A minibinder against PhnG: design review

The target was PhnG from Vibrionaceae, a subunit of alpha-D-ribose 1-methylphosphonate 5-triphosphate synthase. Its site combined an N-terminal helix with a neighbouring sheet bearing hydrophobic and basic side chains. All structures and binding effects described here were computed, not measured.

Target sequence: MIAVSERASWMSTLAQSQQSELEQLWHSTKIEASYQMVRQTEIGLAQVRARMGGSGREFNMGDATITRAVVKLDSGEMGYSYLRGRNKAQAELAAVIDGLLQTQSHHEQLMRMVIEPLAAMKKEQQQLRAKEVATSKVDFFTMVRGED

Starting binder, 89 residues: PSEKELEERAIDLAEAIDEYVFVLYNYEENAGEDSPEEREEKKAQMKRAFEEIMKVLGAEGGEELIEYLKKKHPNVLRQLIYVYKKYNQ

Modelled complex:
């Protein structure tokens, strides 16, 4: 039985993936999925709120674009994705992979071939960004933002 | 309710559950990195998702929906129980 927290973890990994990396890893699996779109993939908005003057009333500062997809595998499992941006194709693929990860037949393969490599790529990106902050022109960008 | 209606409700339920589960994970994992505004938005997302879950369950035929989930969507039911416990603790 797959724990809900394990599913949440791979959903987050898929949501943070780059489309080209996700597609490349997916194609290497050679899996041909059979599924239906449950509803049309939706692009929506997530509100970002802030306080005026630090202690004032909350109000909207703007929205982030979100793409969500829901699929149903022919085997009955439902897959879900929630991605930032407008990429419907990536959202649909992520939902398919989420659904397949819930099957006994594909779980181990997709964890090994797709999820673990994506998580490793994300970890490398985070480490590189931390090094760039430590040795880059961060002071210049801080001065520019401070002028706002 | 027909089997088609029960399946449509199961899909609505699964979507709301999955949103809750996804947002809860990120809320817990990013607690030290999120701004106060991001934390409040994630709490609002979880609340809206939970309200949708309760709306779908509270509609006429909710007991039939639970039995349908046991038979056709046991993973959805398991996740529903998880979300219910998390929200009400």
């Amino acid at each position: 039985m797959i724990a809900v927290s394990e599913r949440a973890s791979w959903m987050s990994t898929l949501a943070q993936s780059q489309q080209s990396e996700l597609e490349q890893l997916w194609h290497s699996t050679k899996i041909e999925a059979s599924y239906q779109m449950v509803r049309q993939t939706e692009i929506g908005l997530a509100q970002v709120r802030a306080r005026m003057g630090g202690s004032g009333r909350e109000f909207n500062m703007g929205d982030a674009t979100i793409t969500r997809a829901v699929v149903k595998l022919d085997s009955g499992e439902m897959g879900y994705s929630y991605l930032r941006g407008r990429n419907k194709a990536q959202a649909e693929l992520a939902a398919v992979i989420d659904g397949l990860l819930q099957t006994q037949s594909h779980h181990e393969q997709l964890m090994r071939m797709v999820i673990e490599p994506l998580a490793a790529m994300k970890k490398e990106q985070q480490q590189l960004r931390a090094k760039e902050v430590a040795t880059s022109k961060v002071d210049f960008f801080t001065m520019v933002r401070g002028e706002d | 309710p027909s089997e088609k209606e029960l399946e449509e409700r199961a899909i609505d339920l699964a979507e709301a559950i999955d949103e809750y589960v996804f947002v809860l994970y990120n809320y817990e994992e990013n607690a030290g990195e999120d701004s106060p505004e991001e934390r409040e938005e994630k709490k609002a997302q979880m609340k809206r998702a939970f309200e949708e879950i309760m709306k779908v369950l509270g509609a006429e035929g909710g007991e039939e929906l639970i039995e349908y989930l046991k038979k056709k969507h046991p993973n959805v039911l398991r996740q529903l129980i998880y979300v219910y416990k998390k929200y009400n603790q």

The binder's first helix lay across both parts of the site, supported by its second and fourth helices and a loop. Each design was made from the running best, initially the starting binder, and compared with it.

1. The first design was Y25->N/E40->D. Binder Y25, in helix 1, lay against target A8, S9 and S12 and hydrogen-bonded to S9, while E40, in helix 2, had no consistent partner. With these mutations, predicted binding went down. No reliable complex emerged, so lost ring packing was only a possible cause.

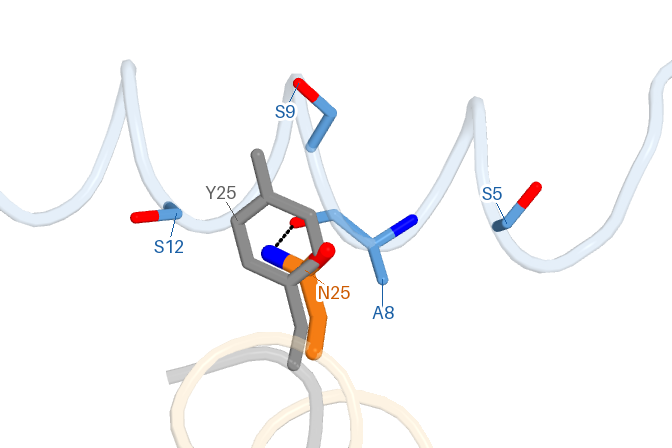
Y25->N near target S5, A8, S9 and S12, with the old side chain gray, the new one orange and target residues blue. Only one of the repeated predictions is pictured each time, with dashes for its possible hydrogen bonds; some don't hold up in repeat predictions, and the text doesn't count them.

2. In R48->S/R78->K, binder R48 in helix 2 had lacked a stable contact, whereas R78 in helix 4 had rested on target M1 and hydrogen-bonded to the backbone of I2. The variant was predicted to associate less readily than the running best. Its placement was uncertain. Lysine may have replaced arginine's broad guanidinium group poorly, but neither mutation was tested alone.

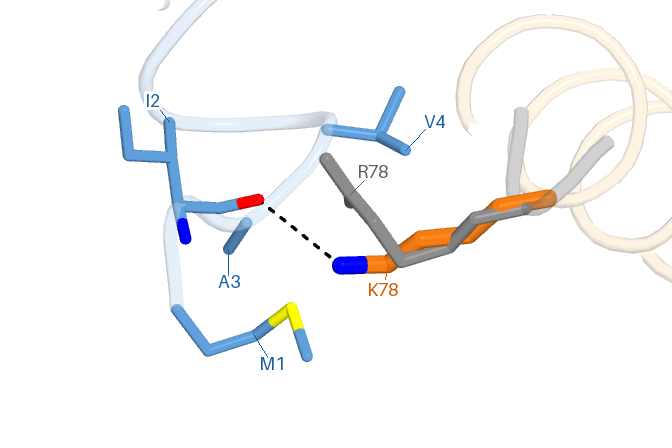
R78->K beside target M1, I2, A3 and V4.

3. Y25->H/F50->Y changed the binder tyrosine lying on target A8, S9 and S12, along with a helix 2 residue that had no regular target contact. The pair was predicted to be highly beneficial and became the running best. H25 kept the packing on target A8 and S9, without the S12 contact or the hydrogen bond, and binder Y50 gained no partner. These contacts did not explain so large a gain.

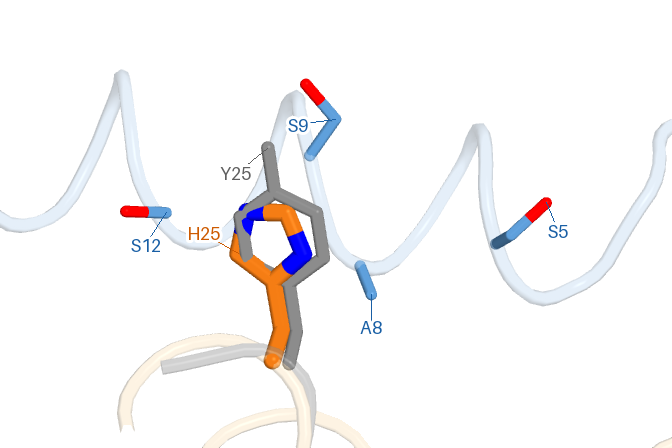
Y25->H against target S5, A8, S9 and S12.

4. H25->Y reverted the histidine on target A8 and S9 while retaining binder Y50. This hurt predicted binding, so H25 stayed. Tyrosine again reached target S12, showing that a wider footprint need not be better. The comparison suggested that histidine had contributed to the preceding gain, without excluding a role for Y50.

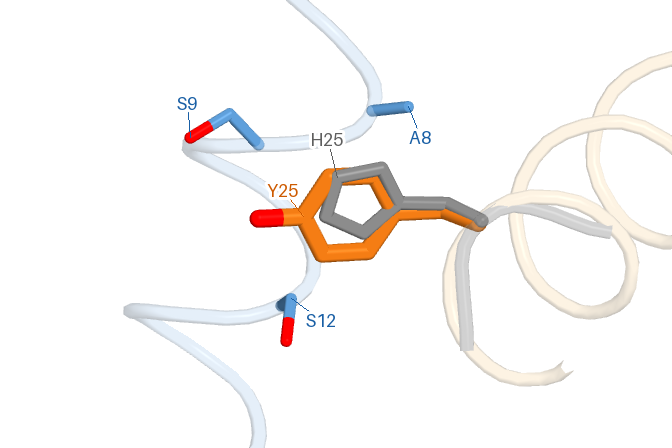
H25->Y against target A8, S9 and S12.

5. E7->D/V76->I altered a helix 1 glutamate that formed a salt bridge with target K72 and a helix 4 valine that grazed target M78. Predicted binding fell steeply, and the binder could not be placed reliably. The shorter aspartate may have struggled to reach the lysine, or the larger isoleucine may have crowded its neighbours.

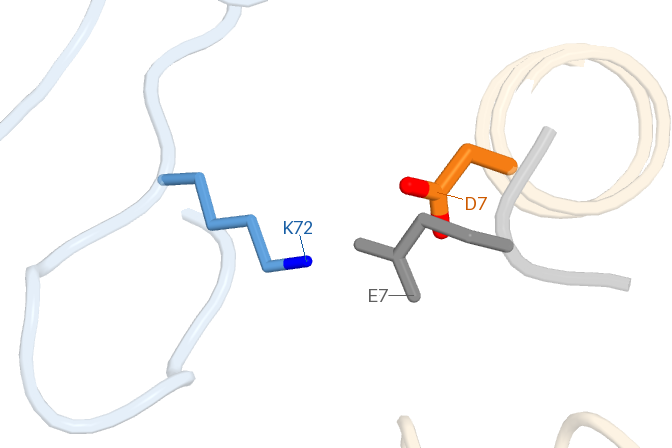
E7->D near target K72.

6. H73->T/N75->Y replaced a loop histidine resting on target M78 and a helix 4 asparagine that brushed target E77 and Q102. This variant was expected to associate far less readily than the running best. There was no dependable structure to interpret, though lost packing on the methionine and the added bulk of tyrosine were both plausible causes.

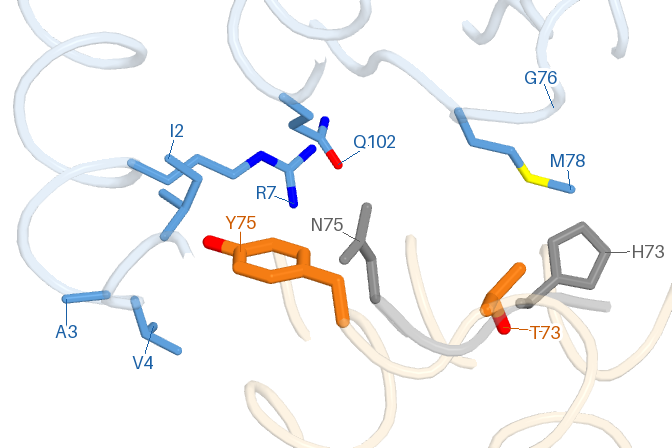
H73->T/N75->Y with target residues including V4, R7, G76, M78 and Q102.

7. E41->W removed a helix 2 glutamate that formed a salt bridge with target R49. It was predicted to be strongly detrimental. The tryptophan settled against target A46, I66 and Y82, but this packing apparently could not repay the lost charge pair or the cost of fitting a large ring.

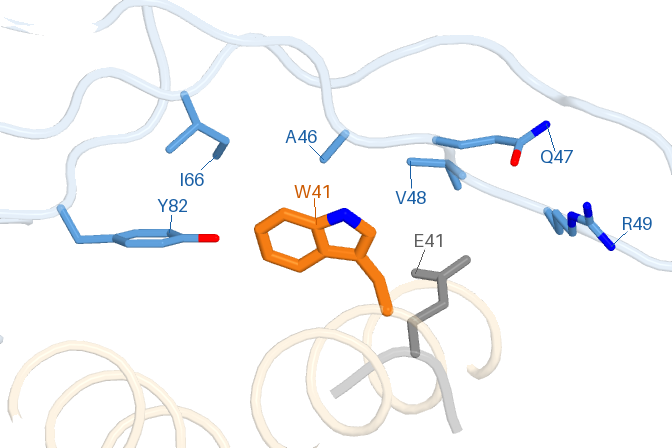
E41->W among target A46, Q47, V48, R49, I66 and Y82.

8. Q45->R/H73->Y changed the helix 2 glutamine hydrogen-bonded to target Y82 and the loop histidine on target M78. The pair hurt modelled binding. R45 only skimmed target Y82, while Y73 packed against target K72 and M78 and hydrogen-bonded to that lysine. Elsewhere, binder K72 approached target K72, binder E15 left target Y80, and binder E19 lost its salt bridge to target R68. Repulsion and these losses probably outweighed the new contacts.

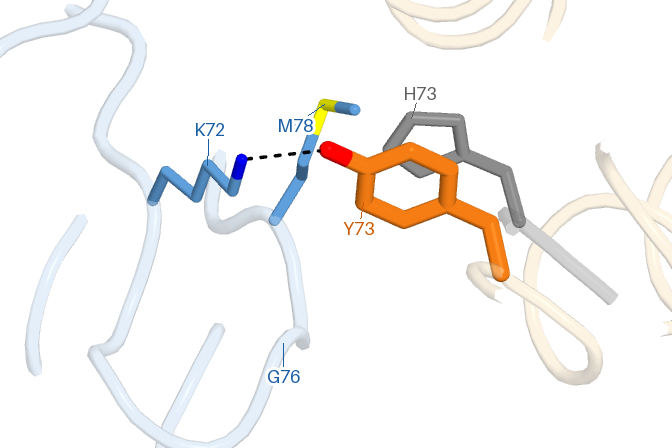
H73->Y beside target K72, G76 and M78.

9. In I17->S/Q79->D, binder I17 in helix 1 had made no lasting target contact, while Q79 in helix 4 had touched target V4 and R7 and hydrogen-bonded to the arginine. Predicted binding rose sharply, making this the running best. D79 formed a salt bridge with target R7, and S17 remained without a partner. Binder R78 gained packing on target V4 and a hydrogen bond to Q102, although it also neared the positive R7, and binder E15 lost contact with target Y80. The new charge pair was the likeliest explanation, but it was not separated from I17->S.

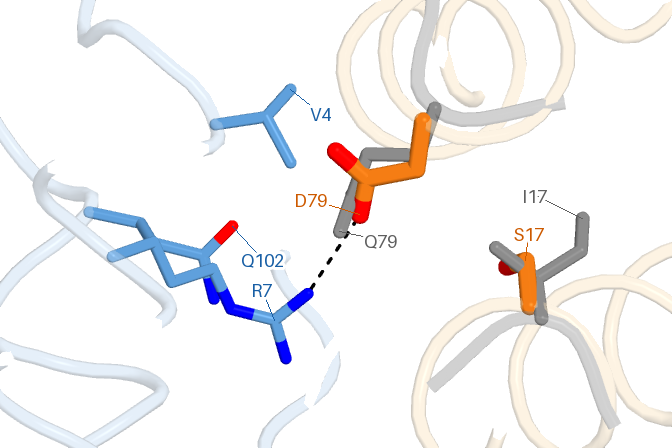
I17->S/Q79->D with target V4, R7 and Q102.

10. H25->Y was applied to this new background, again replacing the histidine on target A8 and S9. The variant was predicted to associate about as readily as the running best, which was retained. Tyrosine added target S12, while binder R78 slipped off target M1. The earlier preference for histidine therefore seemed to depend on the rest of the binder.

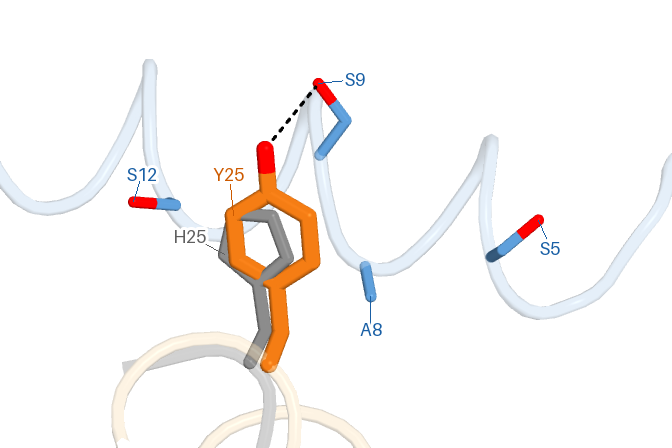
H25->Y near target S5, A8, S9 and S12.

11. D18->S replaced a helix 1 aspartate that formed a salt bridge with target R7 and lay against target Y80. It was predicted to be beneficial and was carried forward. Serine hydrogen-bonded to R7 and kept the Y80 contact. Binder E15 and E19 now also packed on that ring, with E19 adding a hydrogen bond. With binder D79 already pairing with the arginine, a small neutral residue may have let helix 1 settle better against the sheet.

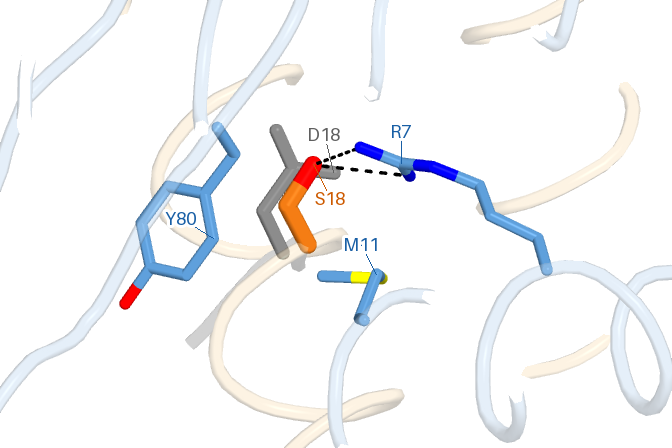
D18->S among target R7, M11 and Y80.

12. A10->S/P74->D involved two peripheral binder residues, A10 in helix 1 grazing target M78 and P74 in helix 4 grazing target M1. The pair neither helped nor hurt predicted binding and was not kept. S10 remained marginal and D74 had no regular partner, while binder H73 gained packing on target G76 and binder D79 on target V4. Both mutated positions probably contributed little.

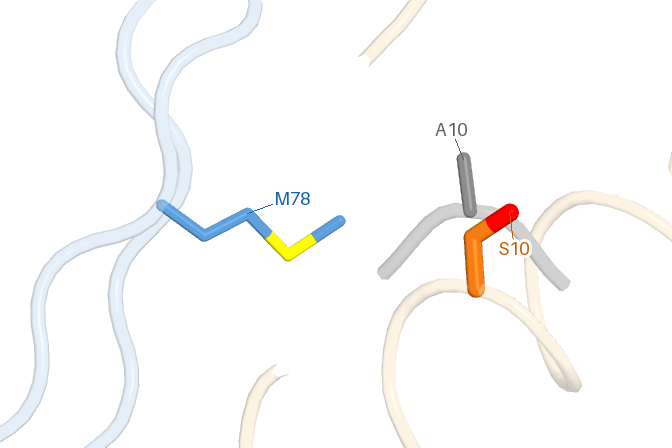
A10->S near target M78.

13. R48->D/R78->W removed two binder arginines. R48 had brushed target M52, and R78 had covered target M1 and V4, hydrogen-bonded to Q102 and the I2 backbone, and sat near R7. Predicted binding stayed about level, leaving the running best unchanged. D48 made no stable contact, W78 preserved the M1, V4 and I2 interactions, and binder I11 lost target R39. Relief of repulsion from R7 may have offset the missing Q102 bond.

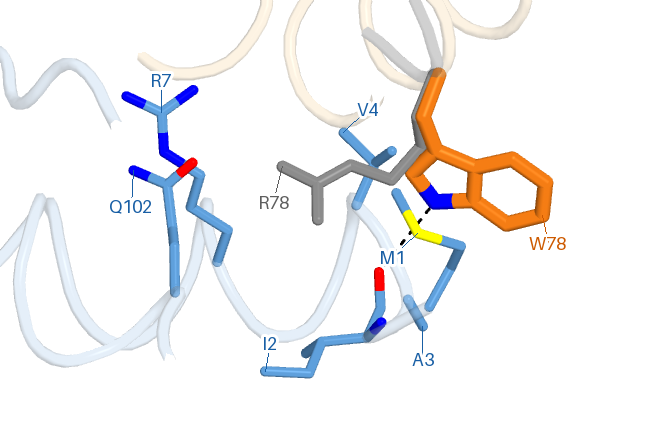
R78->W among target M1, I2, A3, V4, R7 and Q102.

14. D12->E/H25->A changed a helix 1 aspartate paired with target R39 and the histidine on target A8 and S9. The variant was expected to associate about as readily as the running best and was not adopted. E12 lost the salt bridge, and A25 scarcely reached A8. Binder I11 left target R39, and binder E19 and H73 lost hydrogen bonds to target Y80 and G76, respectively. A new hydrogen bond from binder E29 to target S12 may have compensated, but the contacts did not fully explain the tolerance.

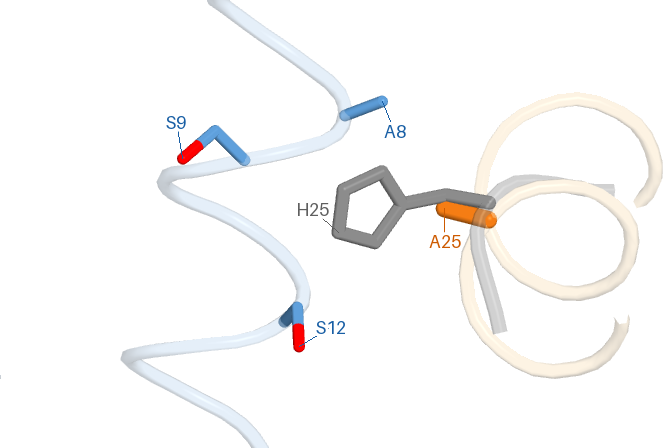
H25->A near target A8, S9 and S12.

15. E7->F/F22->M replaced the glutamate paired with target K72 and a helix 1 phenylalanine nestled among target M11, S12, A15 and Y82. The combination was predicted to be neutral and was set aside. F7 lay against target K72 and M78, while M22 retained M11 and Y82. Binder E19 lost its hydrogen bond to target Y80, and binder R78 left target M1. New packing at position 7 may have balanced these losses.

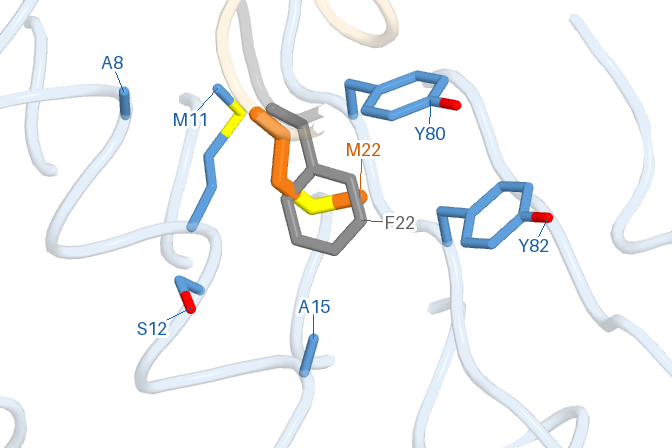
F22->M among target A8, M11, S12, A15, Y80 and Y82.

16. V21->W/Y82->M changed binder V21 in helix 1, which sat against target V4 and A8, and binder Y82 in helix 4, which also touched V4. The pair hurt computed binding. Both replacements contacted V4, but position 21 no longer reached A8. Binder Q45 lost its hydrogen bond to target Y82, and binder R78 moved away from target V4 and R7. Tryptophan may have been too large for this close helix contact, though the methionine could have shared the blame.

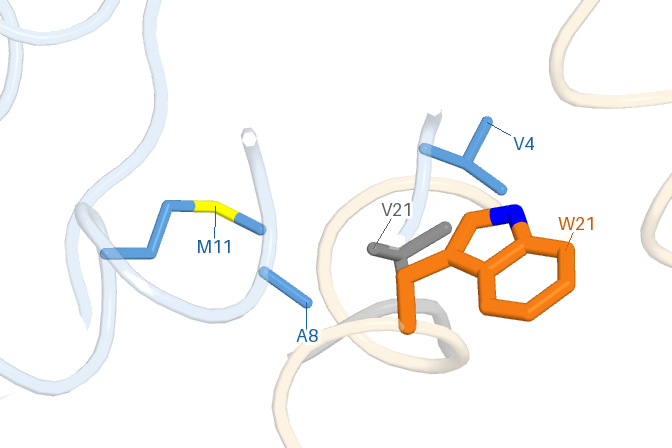
V21->W against target V4, A8 and M11.

The overall best was design 11, which carried I17->S/D18->S/Y25->H/F50->Y/Q79->D. It was predicted to bind far better than the starting binder, and its interface was modelled with confidence.

Final binder: PSEKELEERAIDLAEASSEYVFVLHNYEENAGEDSPEEREEKKAQMKRAYEEIMKVLGAEGGEELIEYLKKKHPNVLRDLIYVYKKYNQ

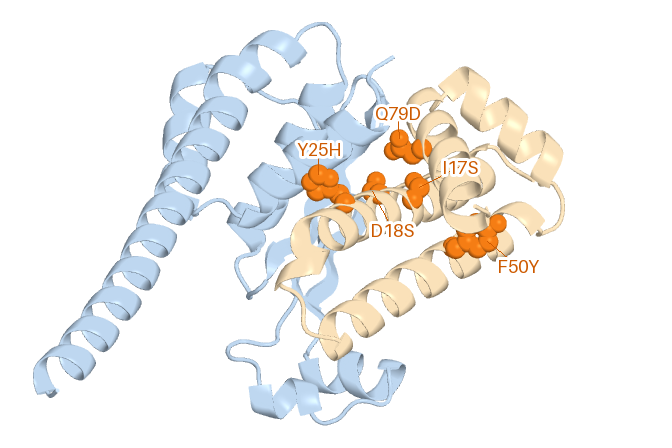
The final complex, with the target pale blue, the binder pale orange and side chains that differ from the start as orange spheres.

Overall, the predictions favored a helix with hydrophobic packing flanked by acids. Binder I11 and A14 covered target M78, a compact V21 fitted against target V4 and A8, and F22 reached target M11 and Y82. Binder E15 and E19 paired with target R39 and R68. Around target R7 and Y80, the preferred arrangement was an acid at binder position 79, introduced alongside S17, and a small neutral hydrogen-bonding residue at 18.

Other binder positions were more forgiving. Histidine at 25 matched or beat tyrosine, depending on background, and F7, E12, M22, A25 and W78 were each tolerated within double mutants. The predictions argued most directly against tryptophan at 41, even though the E41 salt bridge was absent from the final interface. On the weaker evidence of paired mutations, they also favored keeping binder Q45 and H73 and avoiding aspartate at 7, tryptophan at 21, asparagine at 25 and lysine at 78.